The starting design is a 68-residue helical minibinder that lays its first two helices, and the loop between them, against Mediator of RNA polymerase II transcription subunit 18 from Microsporidia (possibly one domain of it). Every structure and binding effect here comes from computational prediction, with nothing measured.

Target sequence: MIECSVFGYLMEVDCICNHLKLHKRTDKTVSEAVYSNGTNVLLVSKEDDGIYLSSRGPPDRNKNRMSFCSRVQKSRIRTLDTLKEFLSSFGFELVREGQVELTTFEKGAGRIEISRSISDEGNSQEVDTGRYWLVKVFVTSENTQNGERMLSRLIEELEDQVQLIKPSIK

Starting binder: NEEYEDKAKAFVKFFKDTEEDKPELFSALFKIFMKNNSKEKTEIILEIFAKKLGFKSVKELKKKILKV

The two are predicted to dock like this:
Amino acid sequence: MIECSVFGYLMEVDCICNHLKLHKRTDKTVSEAVYSNGTNVLLVSKEDDGIYLSSRGPPDRNKNRMSFCSRVQKSRIRTLDTLKEFLSSFGFELVREGQVELTTFEKGAGRIEISRSISDEGNSQEVDTGRYWLVKVFVTSENTQNGERMLSRLIEELEDQVQLIKPSIK
Amino acid sequence: NEEYEDKAKAFVKFFKDTEEDKPELFSALFKIFMKNNSKEKTEIILEIFAKKLGFKSVKELKKKILKV
């Protein structure tokens, strides 16, 4: 499956949430841990309903793409200890972890994720001026053309609420 | 030799602990493994993996689980 995504930032989310109020909404806290072996990255996420391992392939480098496109895989696992044993055996080390407050709206094949980090350090002081919400809008599809077609409709529907852009690809 | 057995055991244990059959995820993990190990070491581990999961050969394992 290919994920096509665009991103935006908001200082306040009441307007976009009200705009989306008739769609299925889910609110949860997600614990995320990023593992790397130097060349590859794996995401481990603990959600209310389980533990997940995610992998993302290299991004589509076609400059005419309107969105960030890559292959994604996500699988549920039973126990974190088994996963950690596997990761260690194959040379992966924890490089970052933290918690995210996540609100997700579902609209057909589209997803709108609104999130903010809680802080992964615990003793850092936050200033109010640094409190942005990340808005991710994406579609998962078997092919990039169809995914971007559906995504462009979502971007248009949200244009009054948030400016959505393709992130830079290194 | 014991290192190969231990790696295969960890991989098999993790595979059995996964609640969903996700060939694309395991194919991606297999590609990561091949980059970090010699071809000979990889094949030995895969032979042990195939045996522990009840496949007739590494080729059958690759076709059914790893999609390679």

The binder's F11, F14, L29 and F33 cover a hydrophobic patch formed by the target's L42, L53, I77, L83, F86 and F90. Beside it, the binder's D17 and E19 make backbone hydrogen bonds to the target's R78 and R76. Each variant is built on, and compared with, the best design so far, called the template. Mutations are always in the binder.

F11Y adds a hydroxyl to the helix 1 ring that rests on target F86 and F90. Predicted binding falls below the template's. The variant cannot be placed reliably, so there are no new contacts to read, but burying a hydroxyl among nonpolar rings is probably costly.

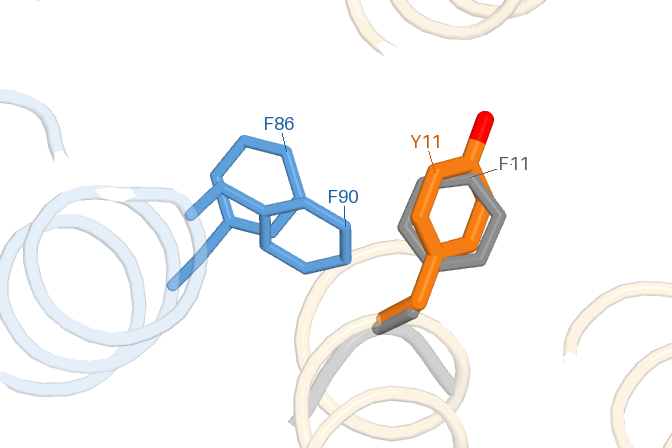
F11Y beside target F86 and F90, with the old side chain in gray, the new one in orange and target residues in blue. Only one of the repeated predictions is pictured each time, with dashes for its possible hydrogen bonds; some don't hold up in repeat predictions, and the text doesn't count them.

L29E replaces a helix 2 leucine that touches target L42 and F86. Modelled binding moves downward. Again no dependable pose emerges, plausibly because the carboxylate would give up its water without finding a partner.

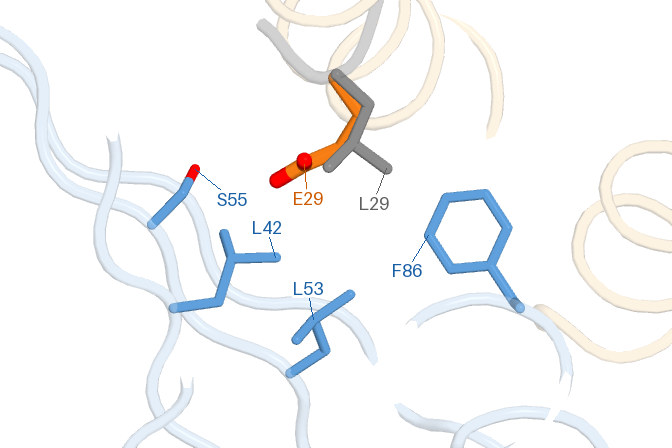
L29E with target L42, L53, S55 and F86.

Next come F11I, F14A, E19D and N36G together. Binder F11 sits on target F86 and F90, F14 on target L53, I77, L83 and F86, E19 forms a salt bridge with target R76, and N36 grazes target N37 and N40. The variant is predicted to bind worse, and its placement is uncertain. Losing two rings may leave the patch underfilled, though no one mutation can be blamed.

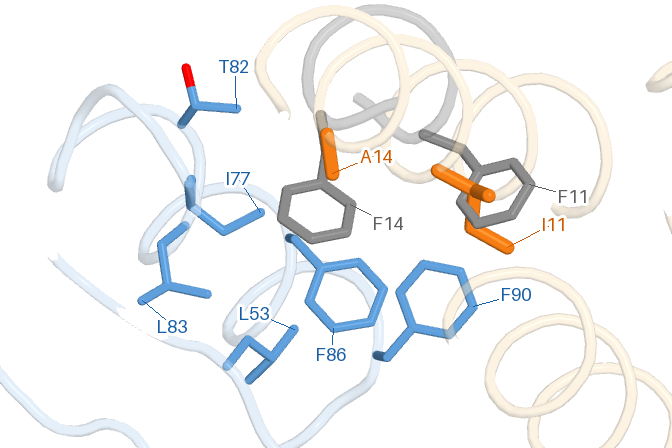
F14A and F11I with target L53, I77, L83, F86 and F90.

F14L changes only the ring lying against target L53, I77, L83 and F86. The prediction is a large improvement, and this becomes the template. Leucine keeps all those partners except target L53. In helix 2, binder A28 takes over from E24 against target Q73, and binder N36 gains a hydrogen bond to target T39. A smaller side chain that is still hydrophobic may let both helices settle more comfortably.

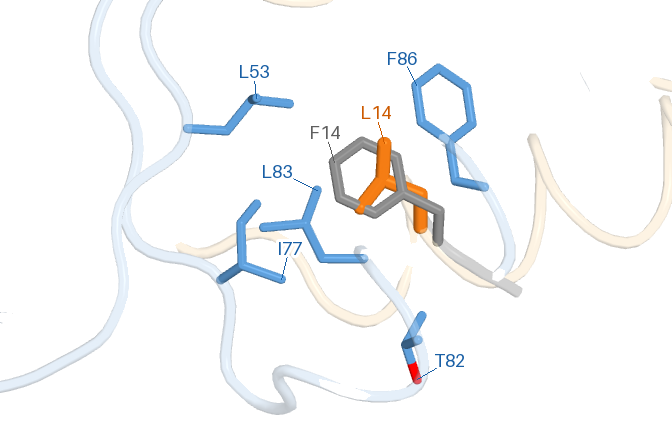
F14L with target L53, I77, L83 and F86.

F11Y returns with K13A, E19R and L29R. Binder F11 and L29 sit on the hydrophobic patch, K13 pairs with target E85, and E19 now pairs with both target R76 and R78. Modelled binding drops sharply, with no trustworthy pose. The mutations remove salt bridges, put a positive charge beside two arginines and bring polar groups into the patch, any of which could contribute.

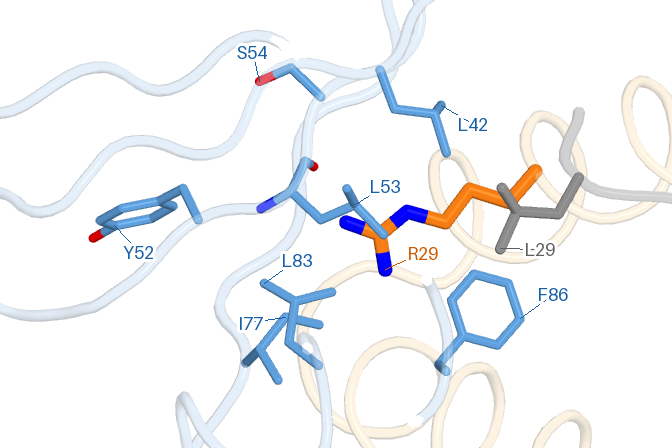
L29R, with the variant laid onto the earlier design's pose, near target L42, L53, I77, L83 and F86.

M34K alters a helix 2 residue with no lasting contact to the target. Binding is predicted to be better, so it is carried forward. The lysine makes no steady contact either, but binder A10 now meets target F90 and binder E20 meets target R76, while binder A28 leaves target Q73. Any benefit is presumably indirect.

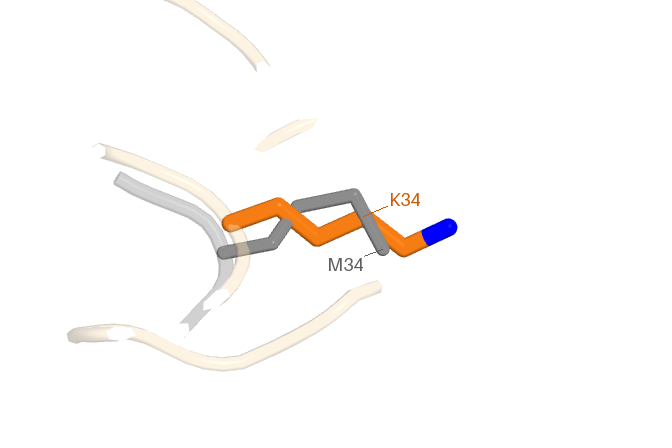
M34K, with no target residue close enough to draw.

D6R and E20D are tried as a pair. Binder D6 stays clear of the target, while E20, in the loop, leans on target R76. The pair is a predicted improvement and joins the template. Binder R6 remains free, whereas D20 hydrogen bonds through its backbone to target S75 and also bonds to the backbone of target R76. The shorter acid may suit this strand edge, although its effect is not separated from that of D6R.

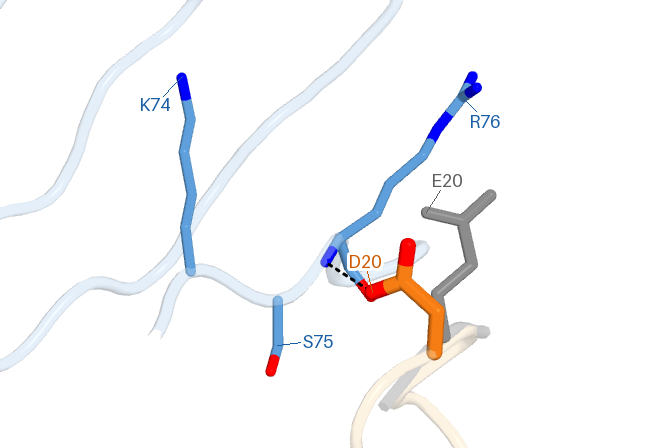
E20D with target K74, S75 and R76.

L53F enlarges the binder's own L53, in helix 3 and out of contact with the target. Computed binding moves steeply downward. The phenylalanine does not engage the target, yet binder K7 loses its hydrogen bond to the backbone of target S89, and binder A10 comes off target F90. The ring may disturb the binder's internal packing and shift helix 1.

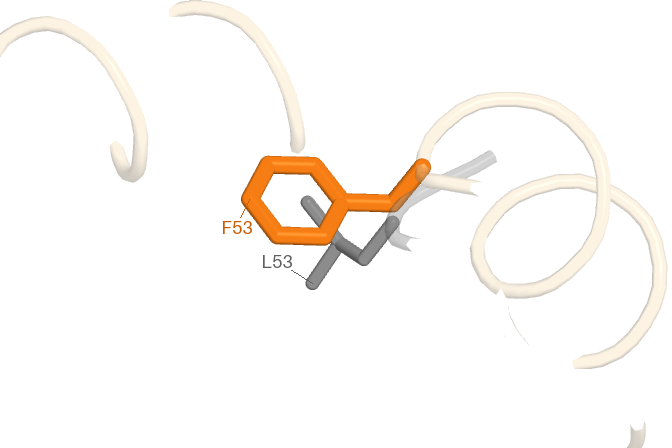
Binder L53F, with no target residue close enough to draw.

L14F and L25F put rings where binder L14 touches target I77, L83 and F86, and binder L25 touches target L53, Q73 and S75. Predicted binding is far worse. Both rings keep those partners and F14 regains target L53, but binder K7 and A10 lose the same two contacts. The combined bulk may crowd the interface.

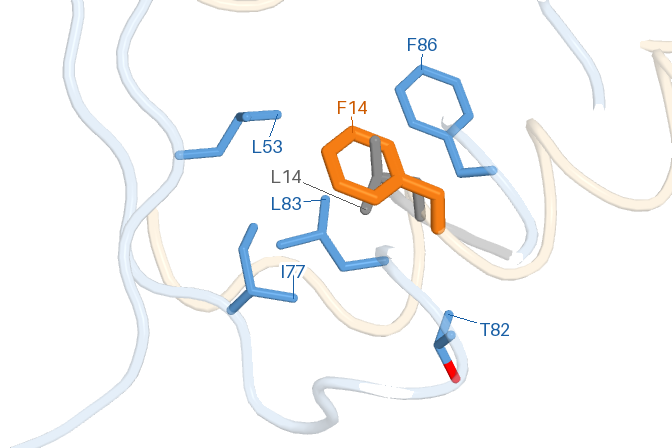
L14F with target L53, I77, L83 and F86.

K16E reverses the charge of a residue whose backbone hydrogen bonds to target R78. The model gives essentially no change, and the template stays. The backbone bond survives and no salt bridge forms, which suggests that charge matters little here.

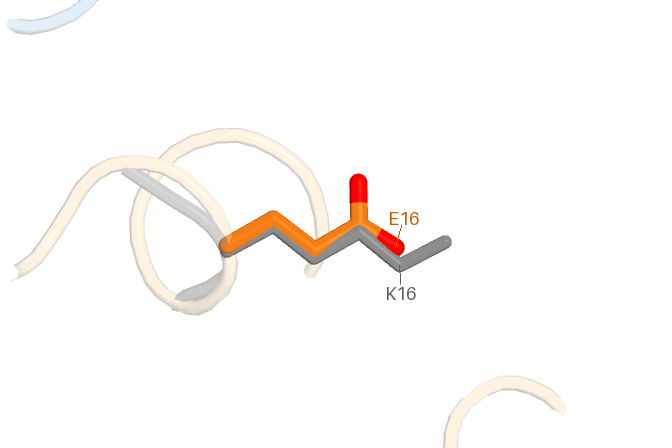
K16E, with no target residue close enough to draw.

K13M, E19F, D21M and K35E change four charged residues. Binder K13 pairs with target E85, E19 pairs with target R76 and R78, the D21 backbone bonds to target S75, and K35 skims target N40. Modelled binding goes down a long way. Binder F19 keeps its backbone bond and E35 bonds to target N40, but the salt bridges at 13 and 19 disappear and both methionines make only glancing contact. Hydrophobic side chains seem a poor trade along this polar rim.

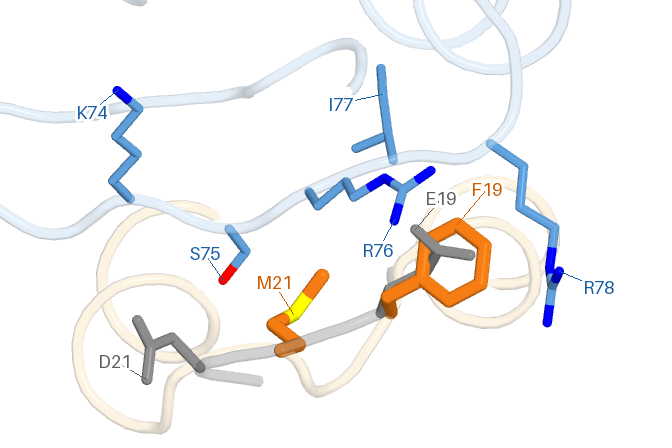
E19F and D21M with target K74, S75, R76, I77 and R78.

L25I reshapes the side chain against target L53, Q73 and S75. It is predicted to bind worse. Isoleucine keeps all three partners and binder L29 gains target L53, but binder K7 and A10 lose their contacts with target S89 and F90. Branching nearer the backbone may nudge the helices unfavorably in this template.

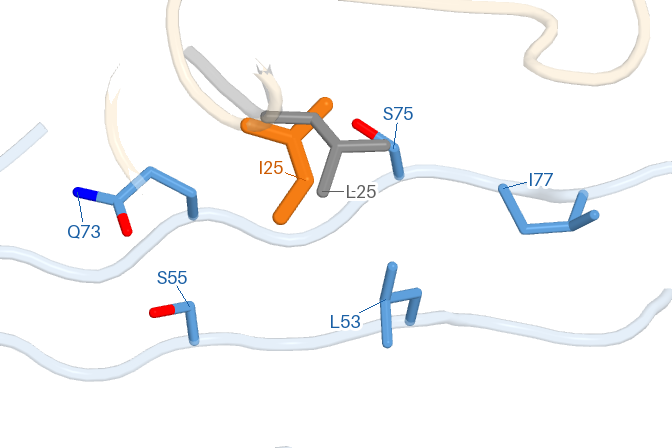
L25I with target L53, Q73, S75 and I77.

K67G removes a side chain near the binder's C terminus that has no steady partner on the target. The prediction is a step backward. Glycine makes no contact either, and the binder's K7 and A10 contacts vanish again. Nothing local explains this.

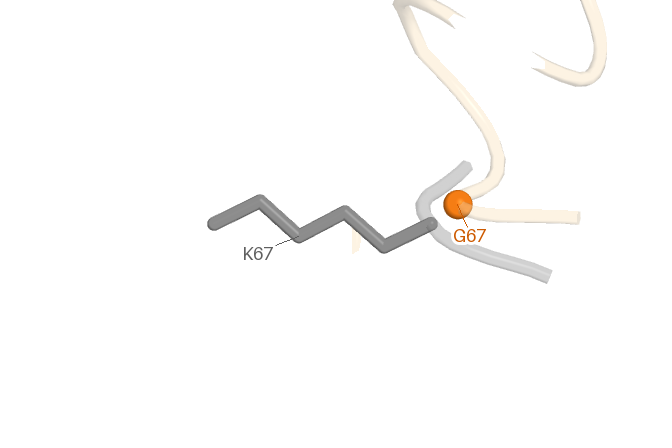
K67G, with no target residue close enough to draw.

E19W and E24Q remove two binder acids, the first paired with target R76 and R78, the second just brushing target Q73. Expected binding declines. Binder Q24 changes little, and W19 keeps the backbone bond while lying across target R76, I77 and R78. Its salt bridges are gone, as is the one from binder D17 to target R78, so the added packing apparently fails to replace charge pairing.

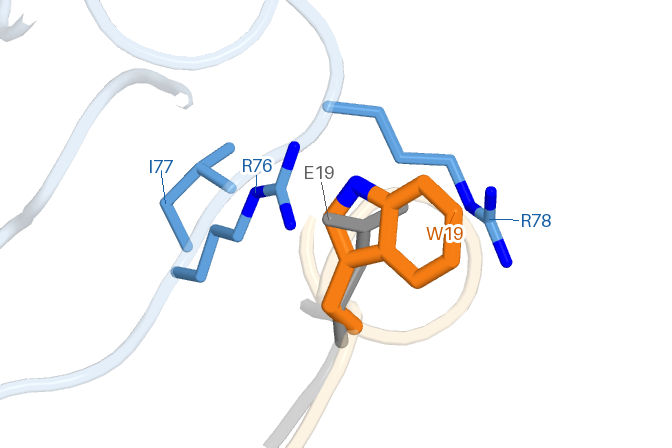
E19W with target R76, I77 and R78.

D20S, D21E, I32H and N36M come together. Binder D20 bonds to target S75 and R76, D21 to target S75, I32 rests on target N40, and N36 bonds to target T39 and N40. The computed result is much worse. Binder H32 finds hydrogen bonds to target N40 and S55, but S20 loses the bond to target R76, and E21 and M36 make no hydrogen bonds to the target. Those losses probably outweigh the gain.

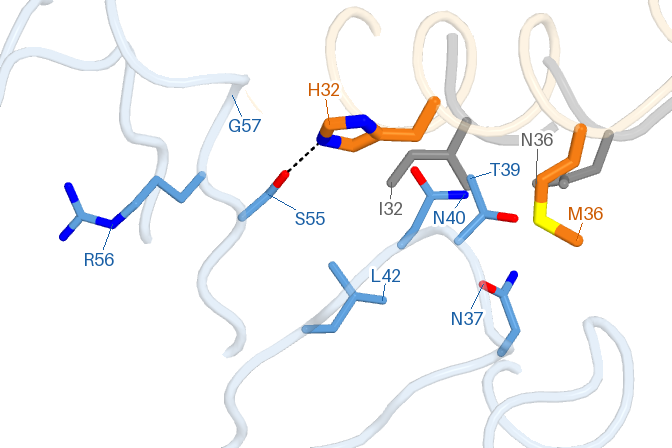
I32H and N36M with target N37, T39, N40 and S55.

F11M and L25F replace the binder's ring on target F86 and F90 and its leucine on target L53, Q73 and S75. The pair is a predicted regression. Both new residues keep the old partners, but binder K7, A10 and K13 each lose a contact along helix 1. Shape seems to matter beyond simply being hydrophobic, though either mutation could be responsible.

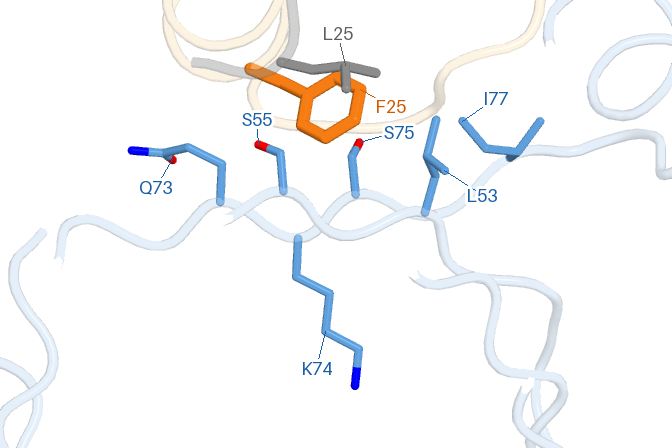
L25F with target L53, Q73, S75 and I77.

The next variant combines K7Q, L14F, D21N and K52L. Binder K7 bonds to target S89 and touches F90, L14 sits on target I77, L83 and F86, D21 bonds to target S75, and K52 has no steady contact. Modelled binding holds about level, so the template is unchanged. Binder Q7 preserves the lysine's contacts, F14 adds target L53 and T82, N21 bonds to the backbone of target K74, and L52 stays away. Phenylalanine at 14 thus looks tolerable in some company, perhaps offset by another mutation.

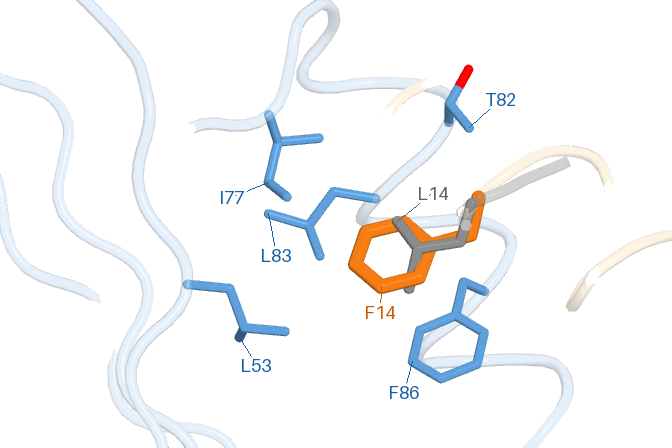
L14F with target L53, I77, T82, L83 and F86.

K16L revisits the residue whose backbone bonds to target R78. Predicted binding is worse. That bond persists, but binder K13 and D17 each lose a contact with target T82, and binder A10 leaves target F90. Since glutamate is tolerated, this position may simply prefer a polar side chain.

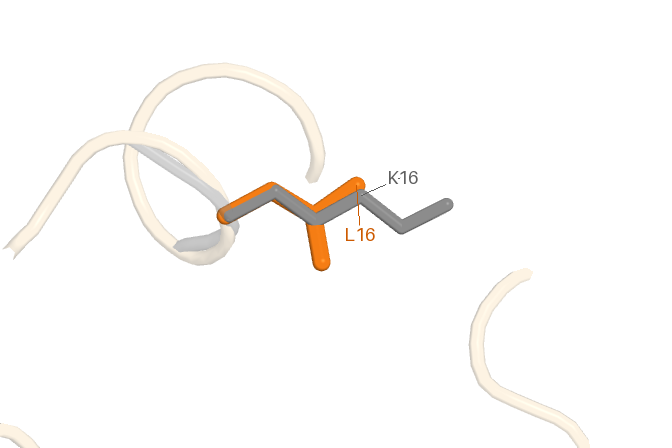
K16L, with no target residue close enough to draw.

D21N and L25I are now joined by K39P and V58A. The binder's D21 backbone bonds to target S75 and L25 touches target L53, Q73 and S75, while K39 and V58, in helices 3 and 4, lie off the interface. The prediction improves on the template, and all four are kept. Binder N21 retains its bond and adds one to the target K74 backbone, I25 keeps its partners, and P39 and A58 remain out of contact. Binder E24 and A28 gain target Q73 and binder L29 gains target L53, while binder K16 and E19 each lose a bond to target R78. Because L25I alone is unfavorable, the gain presumably depends on its companions, though none is isolated.

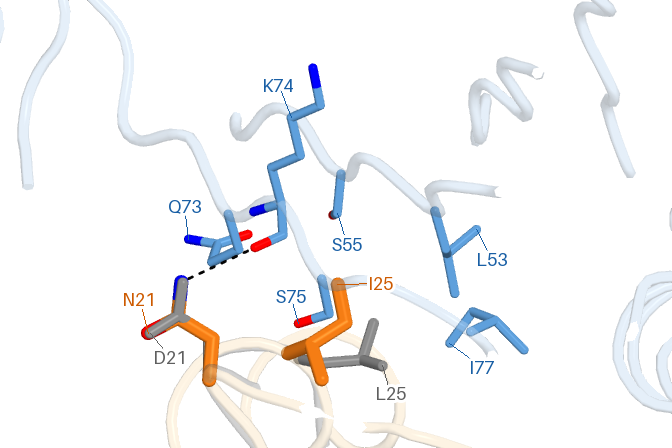
L25I and D21N with target L53, Q73, K74 and S75.

That variant is the best overall, carrying D6R, F14L, E20D, D21N, L25I, M34K, K39P and V58A. It has a confidently modelled interface and is predicted to bind far better than the start.

Final binder: NEEYERKAKAFVKLFKDTEDNKPEIFSALFKIFKKNNSPEKTEIILEIFAKKLGFKSAKELKKKILKV

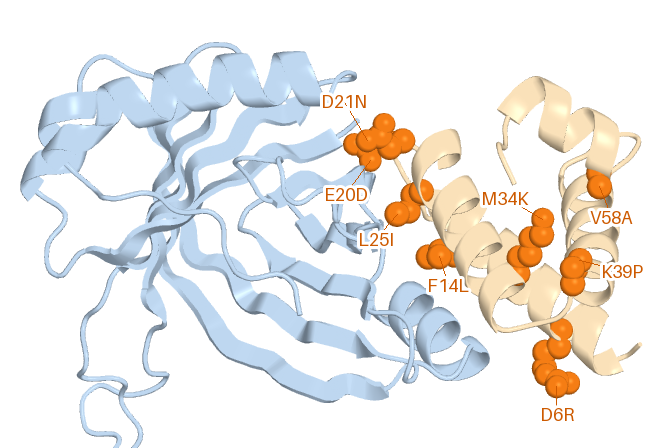
The final complex, with the target in pale blue, the binder in pale orange and side chains that differ from the start as orange spheres.

For this target, the predictions favor a closely fitted hydrophobic center: phenylalanine at binder position 11 against target F86 and F90, leucine at 14 against target I77, L83 and F86, and leucine at 29 against target L42, L53 and F86. Binder position 25 takes leucine or isoleucine, depending on context. Polar groups at 11 or 29 fare poorly, as do both variants with a ring at 25.

Around that center, they favor polar partners: binder K13 for target E85, binder D17 and E19 for target R78 and R76, and short hydrogen-bonding residues at binder 20, 21 and 36. Avoid trading these for hydrophobic bulk. Most of the weaker variants with a readable pose also lose the binder's K7 and A10 contacts with target S89 and F90, so keep helix 1 seated there, and take care even with distant positions such as binder 53 and 67.